# Designing a minibinder for a clostridial NAD(+) diphosphatase

The target is an NAD(+) diphosphatase from Clostridia, possibly one domain of it: MKFNYCPICGRKLEIKDSWDEGGVPYCPVDDIMYFDTPKPCIIVAIINKDKILLLKQSYIFKDSKVLLSGYVTNGETVEETVHREVLEESGLKIKNLKYLGSEYLSSKEIIMLTFMAEYDGGELRKSSEVEGVNWTNIEDALCEMNQDKIGKNIVKKVLKEIGYIGDKAYRCECDIASD

The starting design is a helical minibinder of 71 residues: MSPYEVLRELIEQLALPTEADRLIRKLDEFEARGEKVPFSPREHRLISEAIAIKGTPDTFALFREIAAPPQ

Backbone model:
Amino acid sequence: MKFNYCPICGRKLEIKDSWDEGGVPYCPVDDIMYFDTPKPCIIVAIINKDKILLLKQSYIFKDSKVLLSGYVTNGETVEETVHREVLEESGLKIKNLKYLGSEYLSSKEIIMLTFMAEYDGGELRKSSEVEGVNWTNIEDALCEMNQDKIGKNIVKKVLKEIGYIGDKAYRCECDIASD
Amino acid sequence: MSPYEVLRELIEQLALPTEADRLIRKLDEFEARGEKVPFSPREHRLISEAIAIKGTPDTFALFREIAAPPQ
Repeated sequence: MKFNYCPICGRKLEIKDSWDEGGVPYCPVDDIMYFDTPKPCIIVAIINKDKILLLKQSYIFKDSKVLLSGYVTNGETVEETVHREVLEESGLKIKNLKYLGSEYLSSKEIIMLTFMAEYDGGELRKSSEVEGVNWTNIEDALCEMNQDKIGKNIVKKVLKEIGYIGDKAYRCECDIASD
Repeated sequence: MSPYEVLRELIEQLALPTEADRLIRKLDEFEARGEKVPFSPREHRLISEAIAIKGTPDTFALFREIAAPPQ
């Protein structure tokens, strides 16, 4: 991410030499160098028996359901971010958080830290922050997530992790007979 | 364009679709009520960074005009 203005004060950034990165955008007022780094994000598949938590959105990817995701913020571990986002967006508590690896999205300049977790209590509540949040049968998840490519990759990993056997879950991805 | 429309277009370009959707909903809700938007500190940082990358000094002024003061 290349900054043109200081996000704190709005001043046009200057260039300051770094001994190992060359010229780096610099705010002389706030005395901050803005190194070119991807934004860290989390995405989590939450499992409750044969169900997975999916979100319905109003504006972005509105014809698809998505996995819960959020930006990692200053002052939190990645794990703390996952718990906070789950509580804020769904009202749920989770346990047995498992890291599934990361994915770099070059077109968005983000690093996505991917997780699965188990439902551990709380009542699912519709937040004013999302159009809907619901438990979906895991065998239907991939069919309902056609605009969430990263989320679909995570659901495929989850199916392997829980020992899912069968073809029904994959029916919308490809013709099962050809794969 | 209204300050809300300018900010909405910026938010639509955010990398994370779930965050973009959530912010647009919040923006539209407070626009409909004619009220300043109570962005959280995390939301302020995210929007300020997006303006710093893709916006202009006028975009910062519009953001300050519609954002509620921090608590």

The binder's A15 and L16, in the loop before helix 2, lie against the target strand bearing S69, G70 and Y71. Helix 2 runs along the target's Q57–F61 loop, while helices 3 and 4 meet the target's N-terminal segment.

All structures and outcomes here are computed, not measured. Mutations always refer to the binder, and each mutant is built on and compared with the running best, initially the starting design.

## Helix 2 and the end of helix 3

Which way does binding move with P17→L/A20→Q/D21→L? Sharply downward, the prediction says, with no reliable placement on the target. The original P17 rests on target I60 and F61, A20 grazes I60, and D21 hydrogen-bonds to the target backbone at S58, Y59 and I60. Leucine cannot make those bonds, a plausible cost, though the mutations are not tested separately.

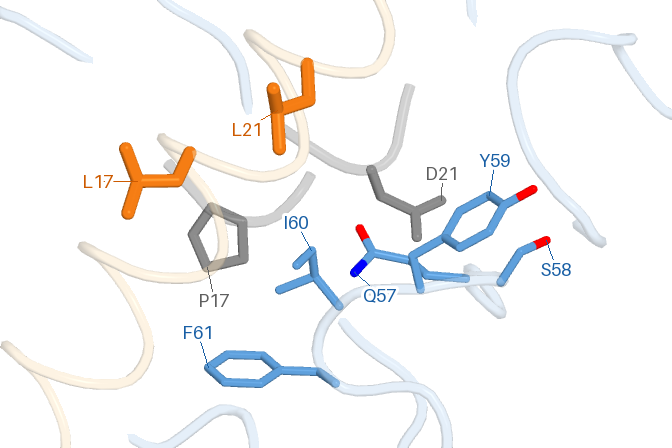
D21→L and P17→L, overlaid on the starting pose near target Q57–F61, with old side chains gray, new ones orange and target residues blue. Throughout, dashed lines are the polar contacts of just the one model drawn; some don't hold up in repeat predictions, and the text doesn't count them.

Is A52→M/I53→E/T56→Q better, worse or the same? Worse, as modelled, and its position is uncertain. In the running best, A52 pairs its backbone with target N4 and Y5, I53 lies against target M1 and F3, and T56 only brushes target Y5. Methionine may be too long for such a close approach.

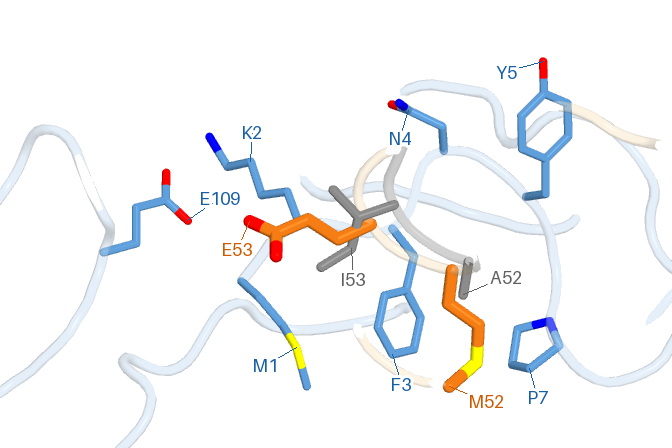
A52→M and I53→E beside target M1–Y5 and P7.

How is binding affected by D21→Q/G55→L/T56→V? Very negatively in the prediction, which finds no dependable arrangement. Binder G55 and T56 hardly reach target Y5, whereas D21 grips the target's loop. Glutamine can hydrogen-bond, but is longer and uncharged, so it may fit those backbone groups poorly.

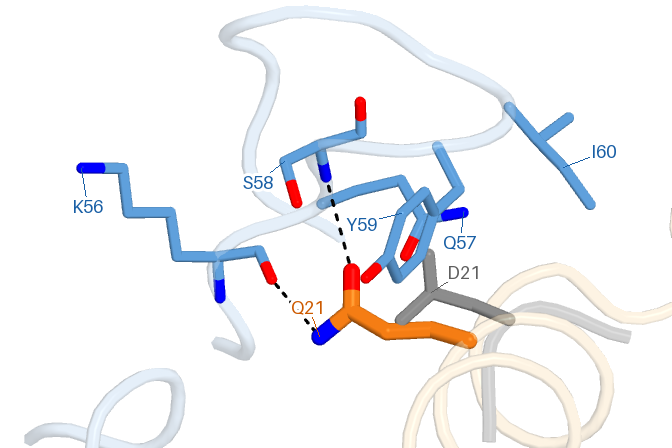
D21→Q beside target K56–I60.

Does P17→G/R42→E raise binding? No, it is predicted to lower it, leaving the pose unresolved. Glycine removes the ring that touches target I60 and F61 and may loosen the start of helix 2. Reversing the charge at binder position 42 relieves a likely repulsion from target R84, but forfeits a salt bridge to target E88.

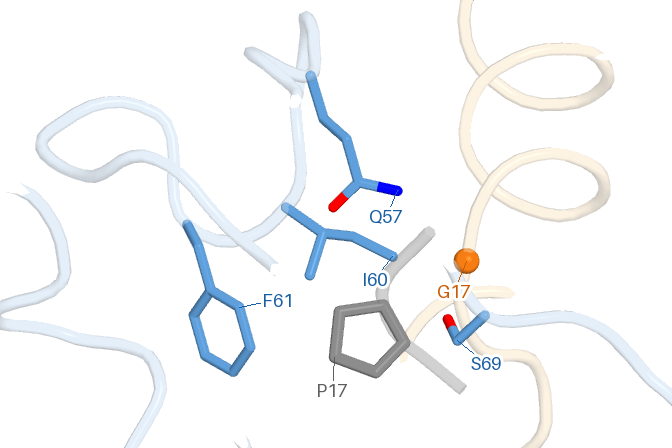
P17→G with target Q57, I60, F61 and S69.

Gain, loss or no change from L16→P/D21→E/I66→S? A computed loss, without a trustworthy pose. Binder L16 sits against target C41 and S69–Y71 and makes a backbone hydrogen bond to Y71. Proline lacks a backbone NH and could disrupt that pairing, while glutamate may overreach the site D21 occupies. Binder I66 has no lasting target contact.

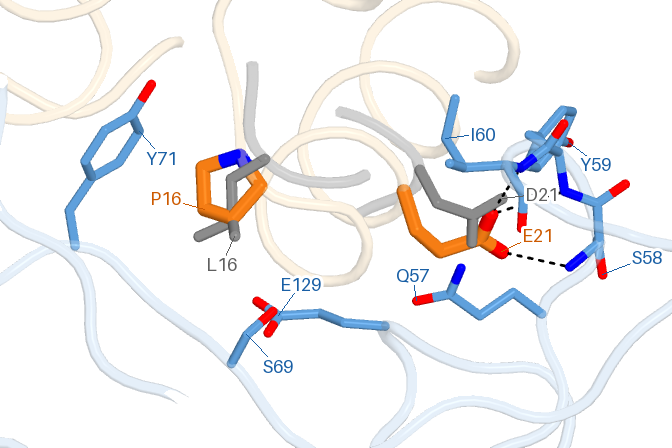
D21→E and L16→P with target Q57–I60, S69 and Y71.

Where does A52→R/I53→S/G55→N send binding? Downward in the model, and the placement is unclear. Binder A52 nestles among target F3, Y5 and P7, where arginine could be crowded. Serine also trims the side chain facing target M1 and F3, but this mutant cannot show which mutation matters.

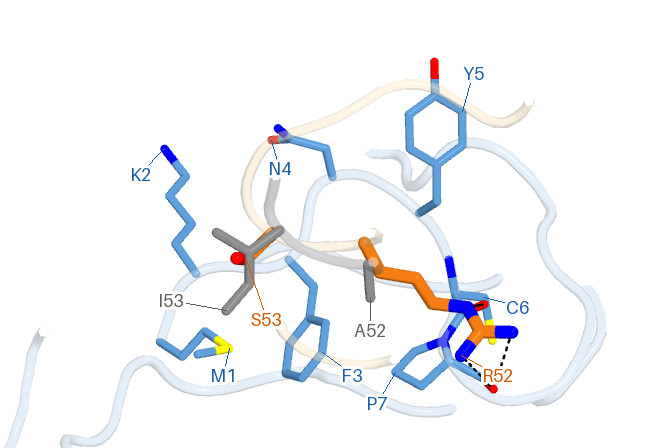
A52→R and I53→S along target M1–P7.

## The loop against the Y71 strand

Is A15→K/L16→R an improvement, a setback or neither? A large predicted setback, with no convincing pose. Binder A15 touches target K108 and I110, so lysine would bring like charges together. Arginine at 16 puts a charge where leucine makes nonpolar contact around target C41.

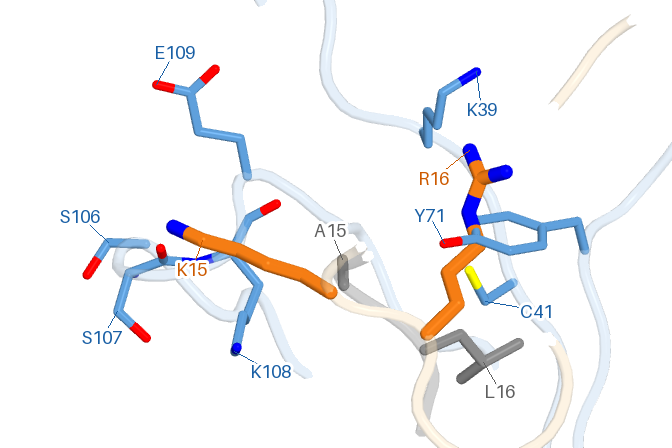
L16→R and A15→K, overlaid on the starting pose near target K39, C41, Y71 and S106–E109.

What does L16→K/R64→Y do to binding? It is expected to weaken it greatly, and the model cannot settle on a placement. Binder R64 makes no consistent target contact, so suspicion falls on position 16, where burying lysine's charge would probably be costly.

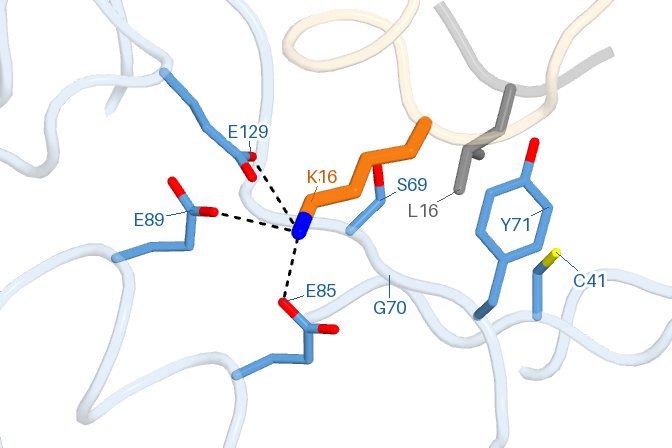
L16→K with target C41, S69–Y71, E85, E89 and E129.

Does L16→F/I53→M/F60→E strengthen binding? No, predicted binding falls steeply and the pose is in doubt. Phenylalanine keeps position 16 hydrophobic but may be too broad, and methionine alters the surface facing target M1 and F3. Glutamate replaces the binder's F60 ring, which covers target Y5 and G10. Any of these could contribute.

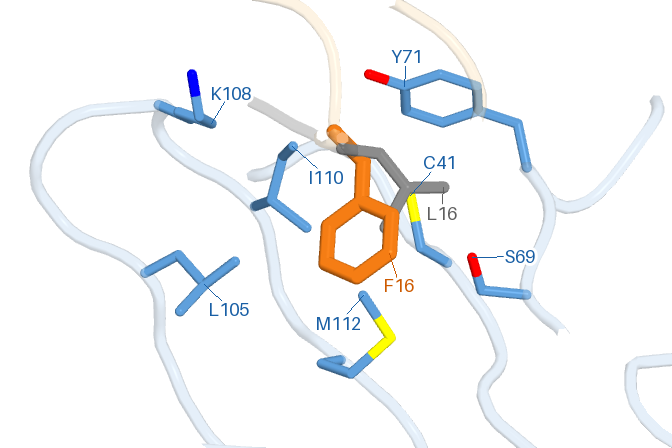
L16→F among target C41, S69, Y71, L105, K108, I110 and M112.

Is A15→L/L16→I/I24→L a gain, a loss or a draw? A predicted gain, and it becomes the running best. Binder I16 keeps leucine's contacts and adds target I110. L15 now leans on target Y71, and its backbone hydrogen bond moves from Y71 to target K108, which also bonds to the backbone of binder E12 and Q13. L24 still meets target Y59 and I60. The new bonds to K108 may explain the gain, though no single mutation can claim it.

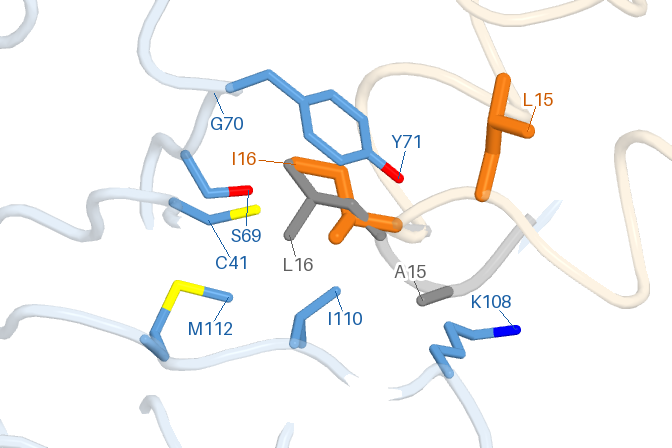
L16→I and A15→L with target C41, S69–Y71, K108, I110 and M112.

## The Y59 loop and neighbouring patches

Which direction does binding take with L14→E/A20→Y/R25→Y? Downward, by prediction. Binder E14 gains a backbone hydrogen bond to target Y71, Y20 stays on target I60, and Y25 extends to target E129 and V130. However, R25's hydrogen bond to target S58 disappears, as do the bonds from binder E12 and L15 to target K108. The added contacts apparently do not compensate.

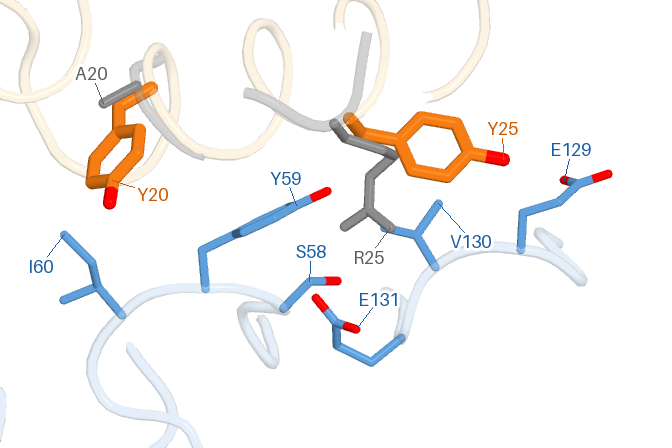
R25→Y and A20→Y with target S58–I60 and E129–E131.

Is L15→Y/R22→K/I53→L better, worse or level? Worse, as computed. Binder K22 preserves the salt bridge to target E89, and L53 keeps isoleucine's contacts while adding target K2. Y15 touches target L105 and K108, but gives up both the contact with target Y71 and the backbone bond to K108. That rearrangement may be the cost.

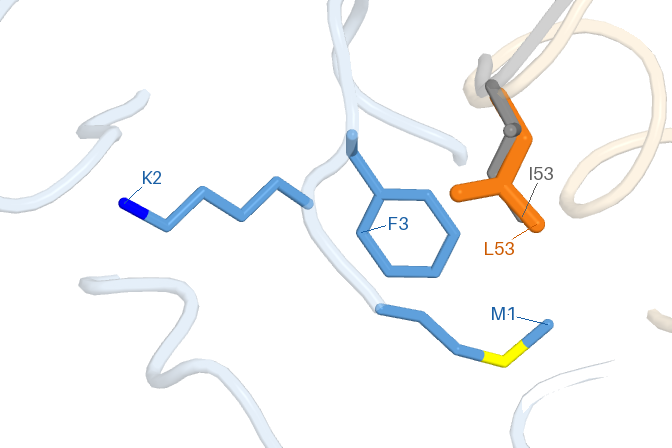
I53→L beside target M1, K2 and F3.

How does binding respond to L24→K/A52→L/P57→L? Very badly in the model, with no secure placement. Lysine brings charge to the hydrophobic contact with target Y59 and I60, and binder P57 loses the ring that rests on target Y5. As with methionine and arginine, leucine at 52 may obstruct backbone pairing with target N4 and Y5.

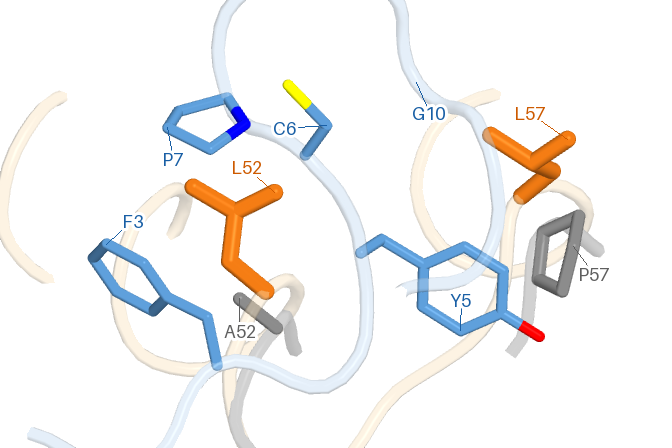
A52→L and P57→L with target F3, Y5, C6, P7 and G10.

## The Y71 strand and the target's N-terminus

Does Q13→L/I16→L/L24→F raise binding? It does in the prediction, and this mutant takes over as the running best. The restored L16 keeps isoleucine's contacts and also reaches target M112. Binder L13 retains the backbone bond to target K108, and F24 offers a broader surface to target Y59 and I60. Better hydrophobic packing is a reasonable inference, despite binder R25 losing its bond to target S58.

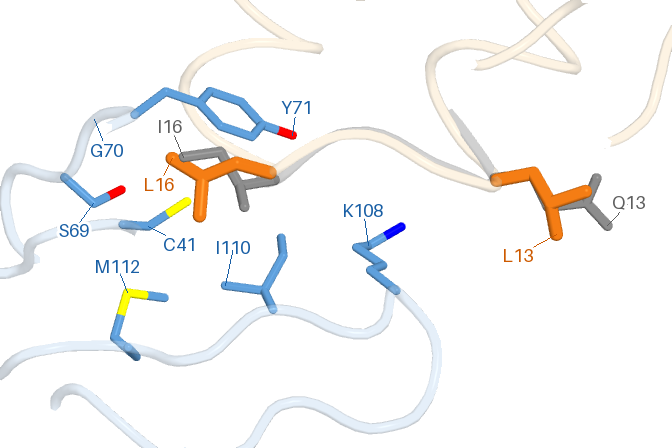
I16→L and Q13→L with target C41, S69–Y71, K108, I110 and M112.

Gain, loss or no change from I53→S/T56→S? A modelled gain, so both are kept. Binder S53 still touches target M1 and F3 and keeps its backbone bond to N4, while its hydroxyl adds a hydrogen bond to the backbone of target K2. S56, like threonine, only skims target Y5. The new bond is the likeliest benefit, suggesting that the earlier mutant containing S53 suffered from A52→R or G55→N.

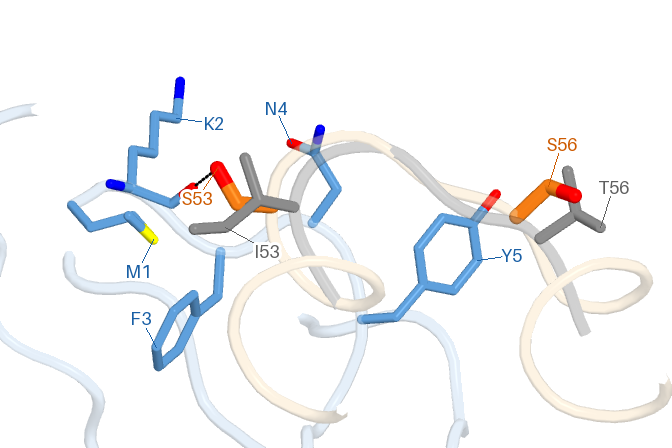
I53→S and T56→S along target M1–Y5.

## What the target wants

The best design overall carries Q13→L/A15→L/I24→F/I53→S/T56→S. It is predicted to bind far better than the start, with a confidently modelled interface.

Its sequence is: MSPYEVLRELIELLLLPTEADRLFRKLDEFEARGEKVPFSPREHRLISEAIASKGSPDTFALFREIAAPPQ

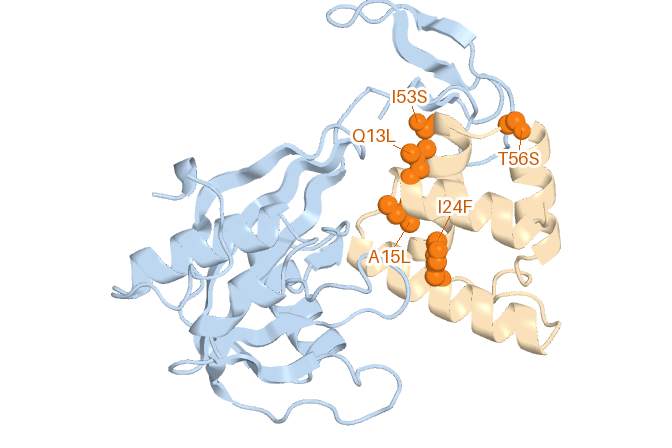
The final complex, with the target pale blue, the binder pale orange and side chains that differ from the start as orange spheres.

The predictions favor a medium-sized aliphatic side chain at binder position 16, leucine or isoleucine, against target C41, S69–Y71 and I110. Nearby, they favor L15 and a binder backbone that bonds to target K108. In helix 2, they favor D21 against the target's S58–I60 backbone, a hydrophobic residue at 24 on Y59 and I60, and a positive charge at 22 facing target E89. At the target's N-terminus, they favor a small A52 for backbone pairing, S53 bonding to target K2, and binder P57 and F60 covering target Y5.

Avoid positive charge, proline or an aromatic ring at binder position 16, replacing D21 or P17, and enlarging A52. Every mutant with such a change was predicted to bind worse, although each carried other mutations, so these cautions remain inferences.